The starting design is a helical minibinder of 87 residues that lies across the strands of a BIG2 domain-containing protein from an Armatimonadota bacterium.

Target: MSETQYWDVFPKSIKVSKVAYPVSVSLTLRGTPRGTVIFESANTGVATVSAEGVVSLGTTLGGSEITVYDSDDRDSVRFVRVEVVEYGKSDIQVS

Starting design: NSEESEIEELEKILDILFKILEILQTIYMSLASIASYIERNGSEGSKKILFLLLIIIFILQQIIQSLQKRIAEVEAEIEEKKKKEQS

Backbone model:
Amino acid sequence: MSETQYWDVFPKSIKVSKVAYPVSVSLTLRGTPRGTVIFESANTGVATVSAEGVVSLGTTLGGSEITVYDSDDRDSVRFVRVEVVEYGKSDIQVS
Amino acid sequence: NSEESEIEELEKILDILFKILEILQTIYMSLASIASYIERNGSEGSKKILFLLLIIIFILQQIIQSLQKRIAEVEAEIEEKKKKEQS
């Protein structure tokens, strides 16, 4: 019976406007996971993430969720929300 | 003991470093969006502005990477002091 060690991942949200070339945002761990931290993107068409936690996004509109979990503590899961939106988009439409 | 006090000081430093990181990453993402806007909607005259902005974005990336390295160093120090406290 092992205790869950404190750890977390930042930032919790990454939002960019659509760009011509991908931008990269490195995820940063705080605390000490028990094992290896694994990163997975739900929608790799919008955003990919490396084994080192480098998120690449920006050229495809949409959303994804990055799942971040501890290989040695399966209940220890964190999420990072990723969004790529059209530049200048708002709730207010100008025609 | 003095290890506990040092860990508390390092945790406070870590809180500050993560707040700075959040700010810098937010600025980075905003600048990338502005660069995209200029690239899409700019004229010949905006090429110099775009070039300078891309240099600024690159420098900001280097600062963010340096900050992330510093965060890792502080976290390693906290872990070492916690091990000594338990021995």

Helix 1 supplies most of the interface. Its E11 and D15 form salt bridges with target R30, F18 rests on target F10, T28 and R30, and M29 covers target I14, V16 and V25. Helix 2 adds hydrogen bonds from Q68, E75 and E79. All structures and effects on binding described here come from computation, not experiment.

The first design, E75R, is predicted to be severely damaging. E75 hydrogen-bonds to the backbone of target G31, whereas the mutant has no reliable placement. A positive charge so near target R30 may be unwelcome.

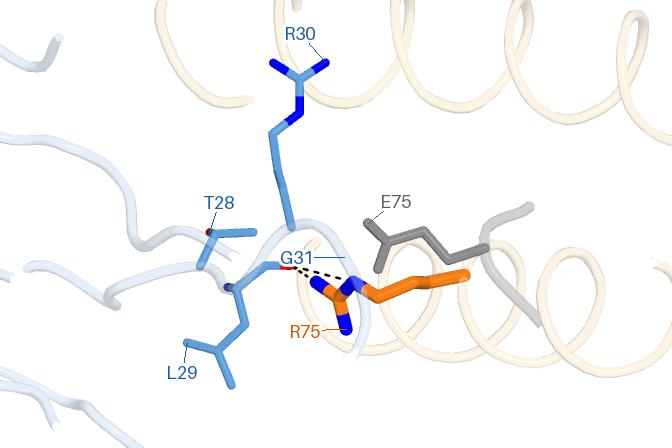
E75R beside target T28, L29, R30 and G31, with the old side chain gray, the new one orange and target residues blue. The close-ups each come from a single predicted structure, whose polar contacts are dashed; the discussion ignores those that don't recur across predictions.

Q68R is expected to reduce affinity sharply. Glutamine hydrogen-bonds to target T28 and the S26 backbone; with arginine, no convincing complex emerges. A long, charged side chain probably fits poorly against this strand.

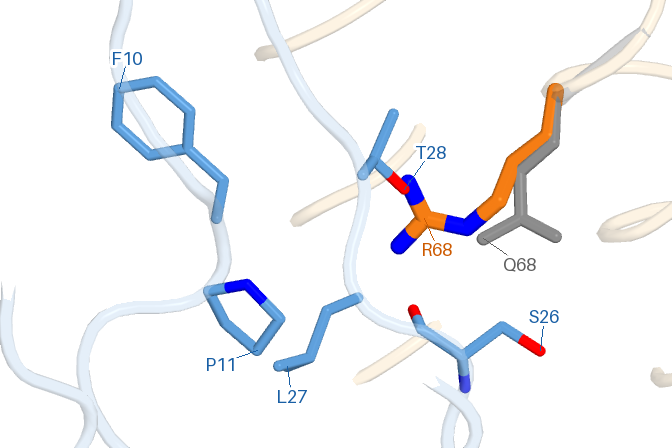
Q68R, overlaid on the earlier pose, near target F10, S26 and T28.

S33V/Y37Q is predicted to strengthen binding. Valine trades serine's hydrogen bond to the target S17 backbone for packing against target S17, V19 and I92, while glutamine keeps tyrosine's contact with target Y87. Added nonpolar burial is a plausible cause, though the mutations cannot be credited separately. This design becomes the incumbent.

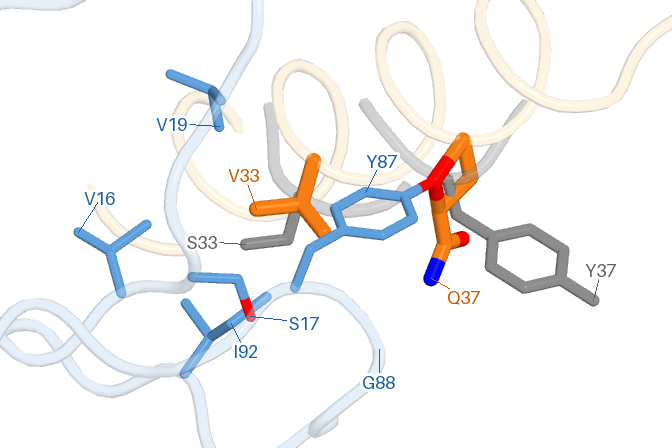
S33V/Y37Q with target S17, V19, Y87 and I92.

Q25E is expected to be a much weaker binder. Q25 hydrogen-bonds to the target S26 backbone and lies against target V94, but the glutamate version cannot be placed with confidence. The shapes are nearly identical, which suggests that burying a charge here is costly.

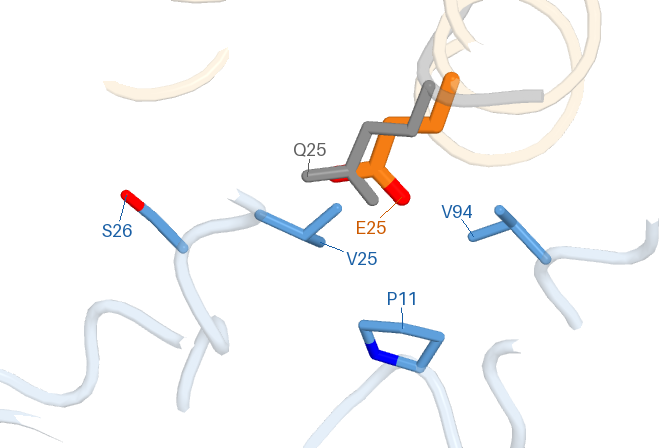
Q25E, superposed on the earlier pose, near target V25, S26 and V94.

E11R/Q25F is predicted to be highly deleterious. The binder adopts a different pose, giving up the contacts with target R30 and S26 at these positions. R11 instead pairs with target E83, close to the like charge of target K15, and F25 meets target T67, V77 and F79. Charge reversal or aromatic bulk could each have dislodged it.

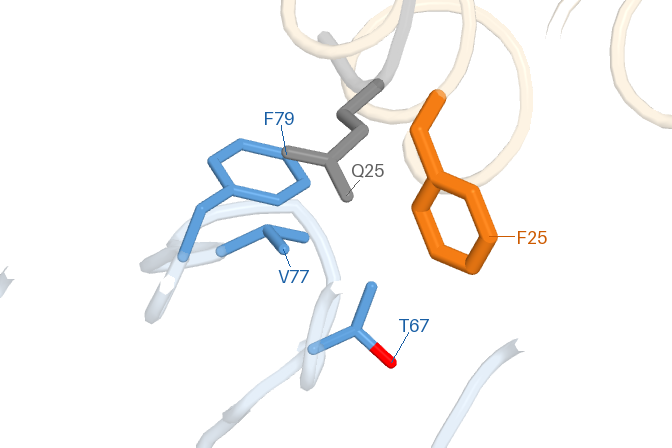
Q25F with target T67, V77 and F79, the old binder laid onto the new pose.

L14D/S30R is predicted to weaken binding greatly. Aspartate replaces leucine's packing on target R30 with a salt bridge, and E75 gains one too, but E11 loses its hold on that arginine. Binder position 30 only grazes the target before and after. Extra acid seems a poor substitute for the original arrangement.

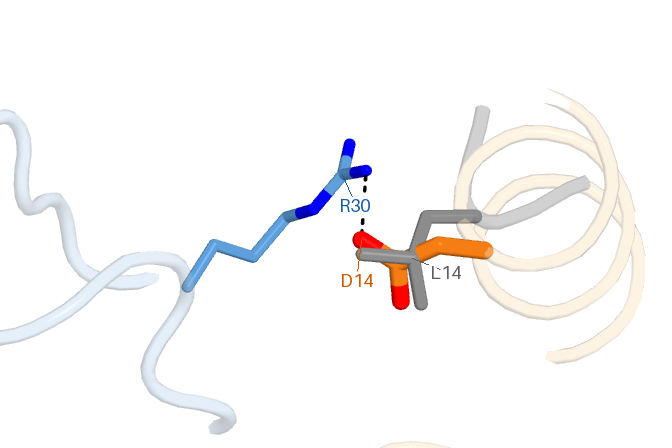
L14D beside target R30.

Q68K/E75Y is also predicted to be very damaging. With the partners of target T28 and G31 both replaced, no dependable pose remains. Lysine may repeat the trouble with arginine at 68, although the bulky tyrosine could contribute.

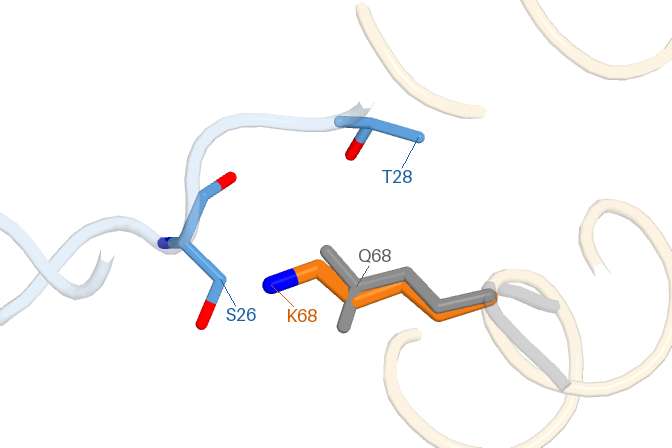
Q68K, set onto the earlier pose, near target S26 and T28.

V33W/A35R is expected to reduce affinity substantially. Tryptophan keeps target V19 and reaches Y87, but gives up S17 and I92. Arginine touches target Y21 as alanine did, while binder E39 and L54 lose that tyrosine. The larger side chains may hold the helix away from the surface.

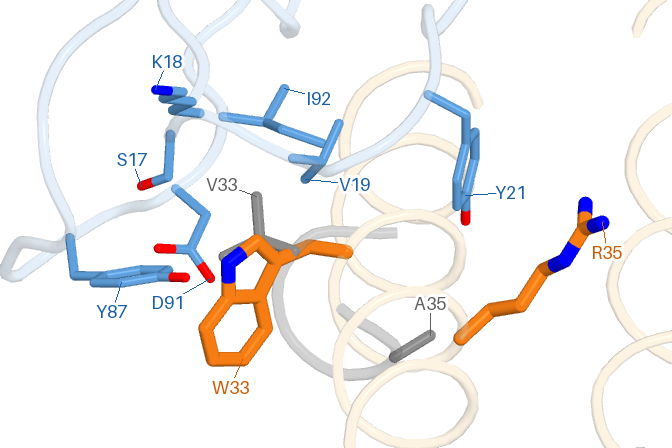
V33W/A35R among target S17, V19, Y21, Y87 and I92.

D15N is predicted to be strongly deleterious. The amide cannot reproduce aspartate's salt bridge with target R30, and the binder has no trustworthy pose. Since size hardly changes, the charge itself appears important.

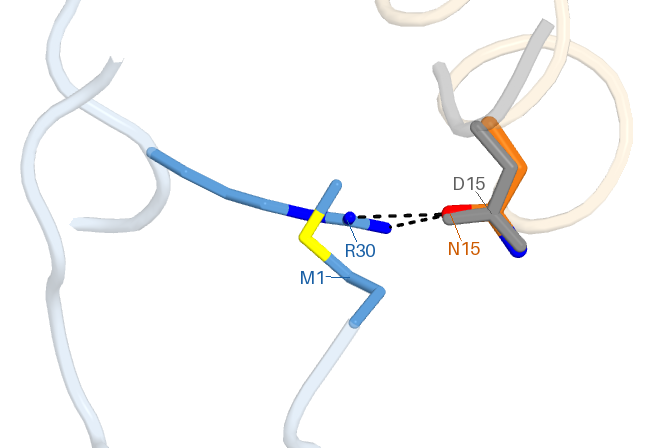
D15N with target M1 and R30.

S30M/V33P is expected to be a far weaker binder. Methionine, like serine, merely brushes target I92. Proline loses that residue but adds target V16 and Y87, while binder A35 and L54 leave target Y21. A proline in mid-helix lacks a backbone hydrogen-bond donor and may distort the binding face.

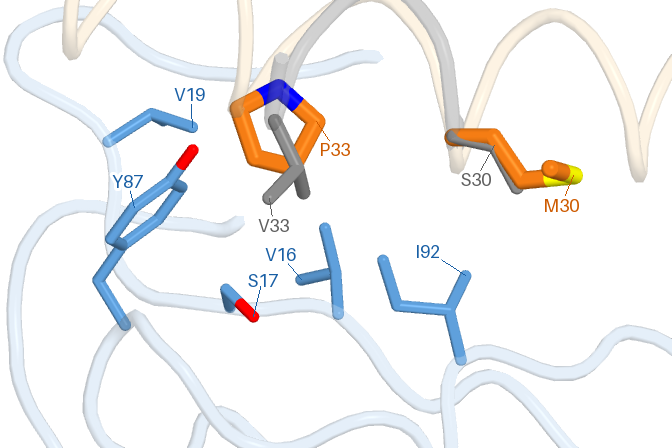
S30M/V33P near target V16, S17, V19, Y87 and I92.

E75N is expected to enhance affinity. Asparagine keeps the hydrogen bond to the target G31 backbone and the contact with R30, and now packs against G31 too. Elsewhere, V33 gains target Y87, while A35 and L54 lose target Y21. A short, neutral amide apparently suits this strand-to-loop junction. E75N joins S33V/Y37Q in the incumbent.

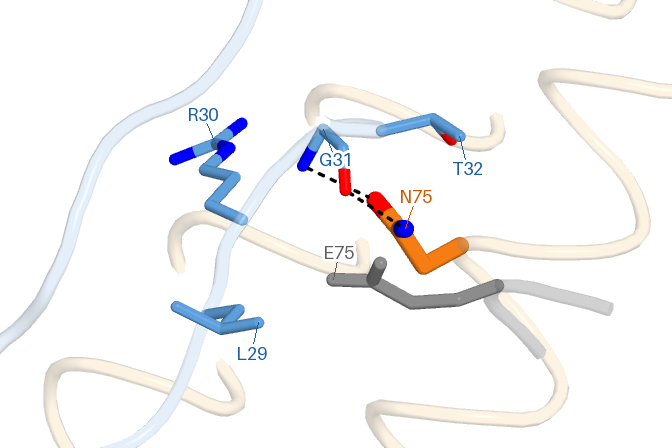
E75N beside target L29, R30, G31 and T32.

L14A/A32M is predicted to weaken binding markedly. Methionine packs on target Y21 and V23, where alanine made little contact, but A14 no longer reaches target R30, and E11 lets go of it as well. E11 also let go in the design containing L14D, so leucine may help position the target arginine.

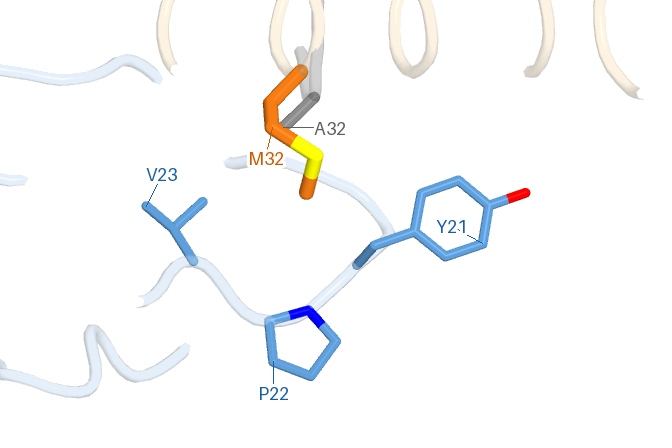
A32M with target Y21, P22 and V23.

A32E/N75S is predicted to be severely damaging. The incumbent's light touch on target V19 and V23 and its hydrogen bond to target G31 give way to an uncertain placement. Glutamate may dislike those valines, or serine may be too short to reach the loop.

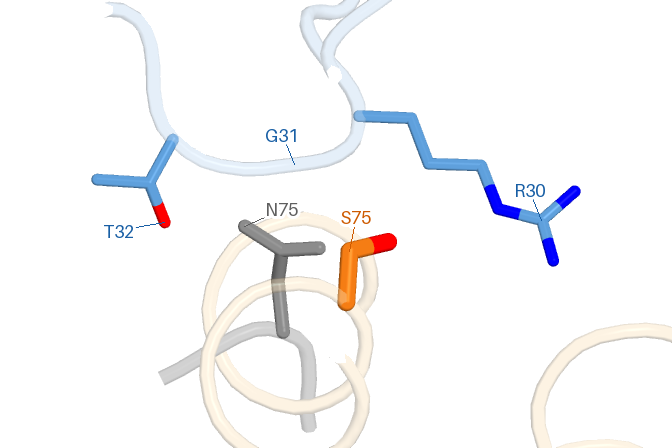
N75S near target R30, G31 and T32.

M29L/A32R is predicted to be advantageous. Leucine retains methionine's packing on target V16, V25 and I92, losing I14. Arginine goes well beyond alanine, lying along target V23 and hydrogen-bonding to the P22 backbone. Nearby, binder S36 shifts its hydrogen bond from the backbone of target A20 to V19. Arginine's nonpolar stem and donating tip seem well matched to the site, though leucine may share the credit. Both mutations enter the incumbent.

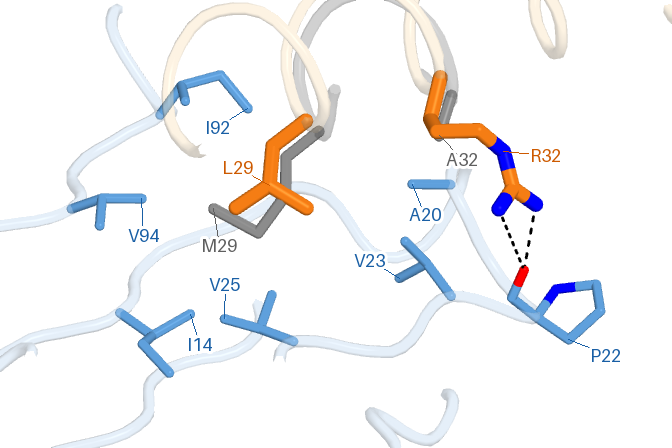
M29L/A32R among target I14, P22, V23, V25 and I92.

Q25I is predicted to be neutral. Isoleucine forfeits the hydrogen bond to target S26 but keeps V94 and adds target V25. Packing apparently compensates, so the earlier Q25E result more likely reflects charge than a missing bond. The incumbent keeps glutamine.

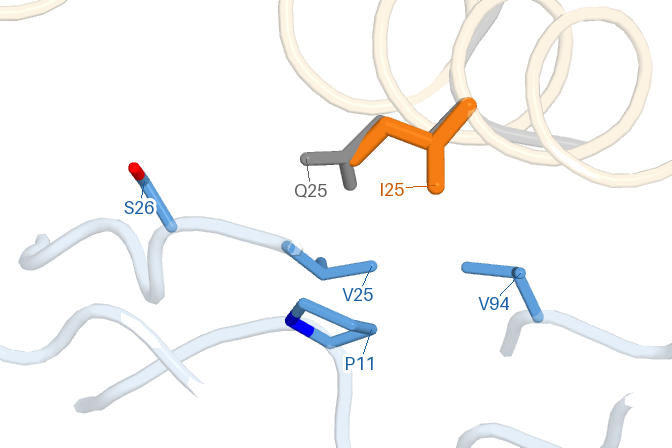
Q25I with target V25, S26 and V94.

F18A/Q37E is expected to reduce affinity drastically. It removes the ring that spans target F10, T28 and R30 and puts a charge beside target Y87, leaving no credible complex. The lost ring is the likelier cause, but neither mutation is tested alone.

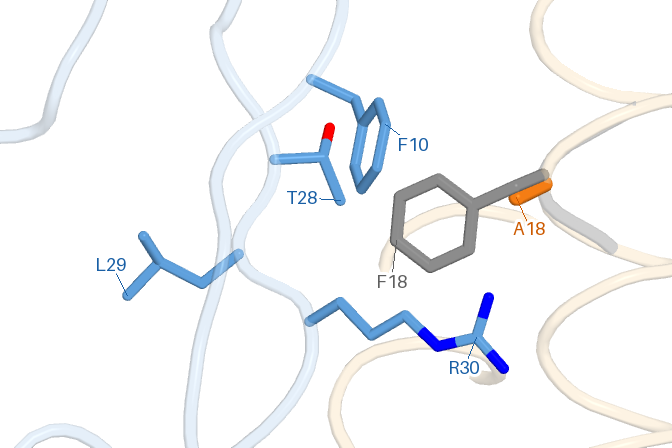
F18A, overlaid on the earlier pose, near target F10, T28 and R30.

E11D/E22P is predicted to be tolerated, with essentially no change in binding. Aspartate preserves both the salt bridge and the backbone hydrogen bond with target R30. Proline keeps target V94 but loses S95, and binder T26 now hydrogen-bonds to the V94 backbone. These mutations are not carried forward.

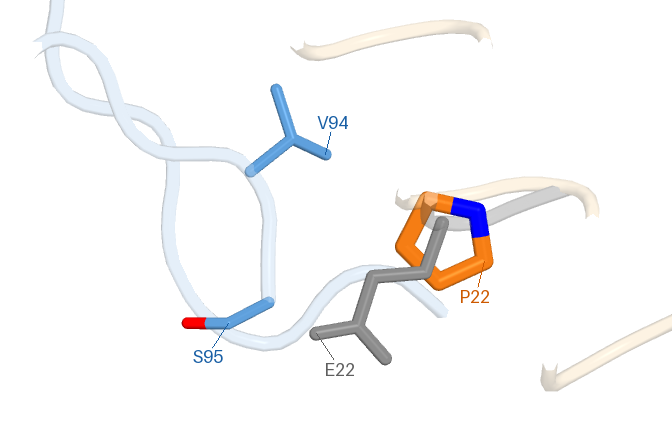
E22P beside target V94 and S95.

The best design overall is S33V/Y37Q/E75N/M29L/A32R, which has a confidently modelled interface and is expected to be a much stronger binder than the start.

Final design: NSEESEIEELEKILDILFKILEILQTIYLSLRVIASQIERNGSEGSKKILFLLLIIIFILQQIIQSLQKRIAEVNAEIEEKKKKEQS

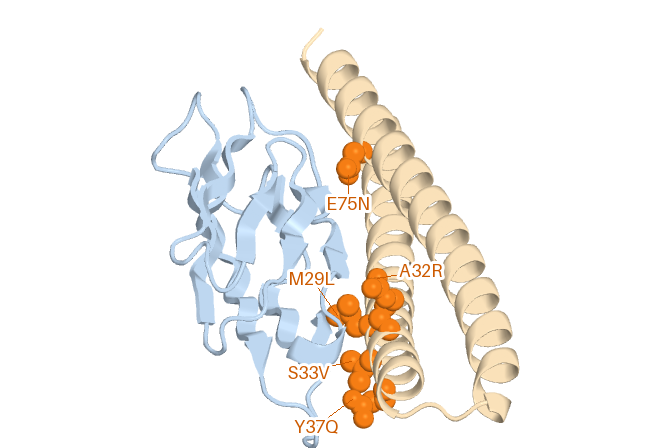
The final complex, with the target pale blue, the binder pale orange and side chains that differ from the start as orange spheres.

The predictions favor a binder that surrounds target R30 with aspartate at 15, either acid at 11, leucine at 14 and phenylalanine at 18. Further along helix 1, they favor glutamine or isoleucine at 25 and modest hydrophobic side chains at 29 and 33, facing the target's valines, I92 and Y87. Arginine at 32 reaches the target P22 backbone, and glutamine suffices at 37. On helix 2, neutral amides are preferred: glutamine at 68 for target T28 and asparagine at 75 for the target G31 backbone.

They disfavor neutralizing position 15, an acid at 25, and a positive charge at 68 or 75. On the less certain evidence of paired mutations, it is also best to avoid reversing the charge at 11, shrinking 14 or 18, and placing phenylalanine at 25 or tryptophan or proline at 33.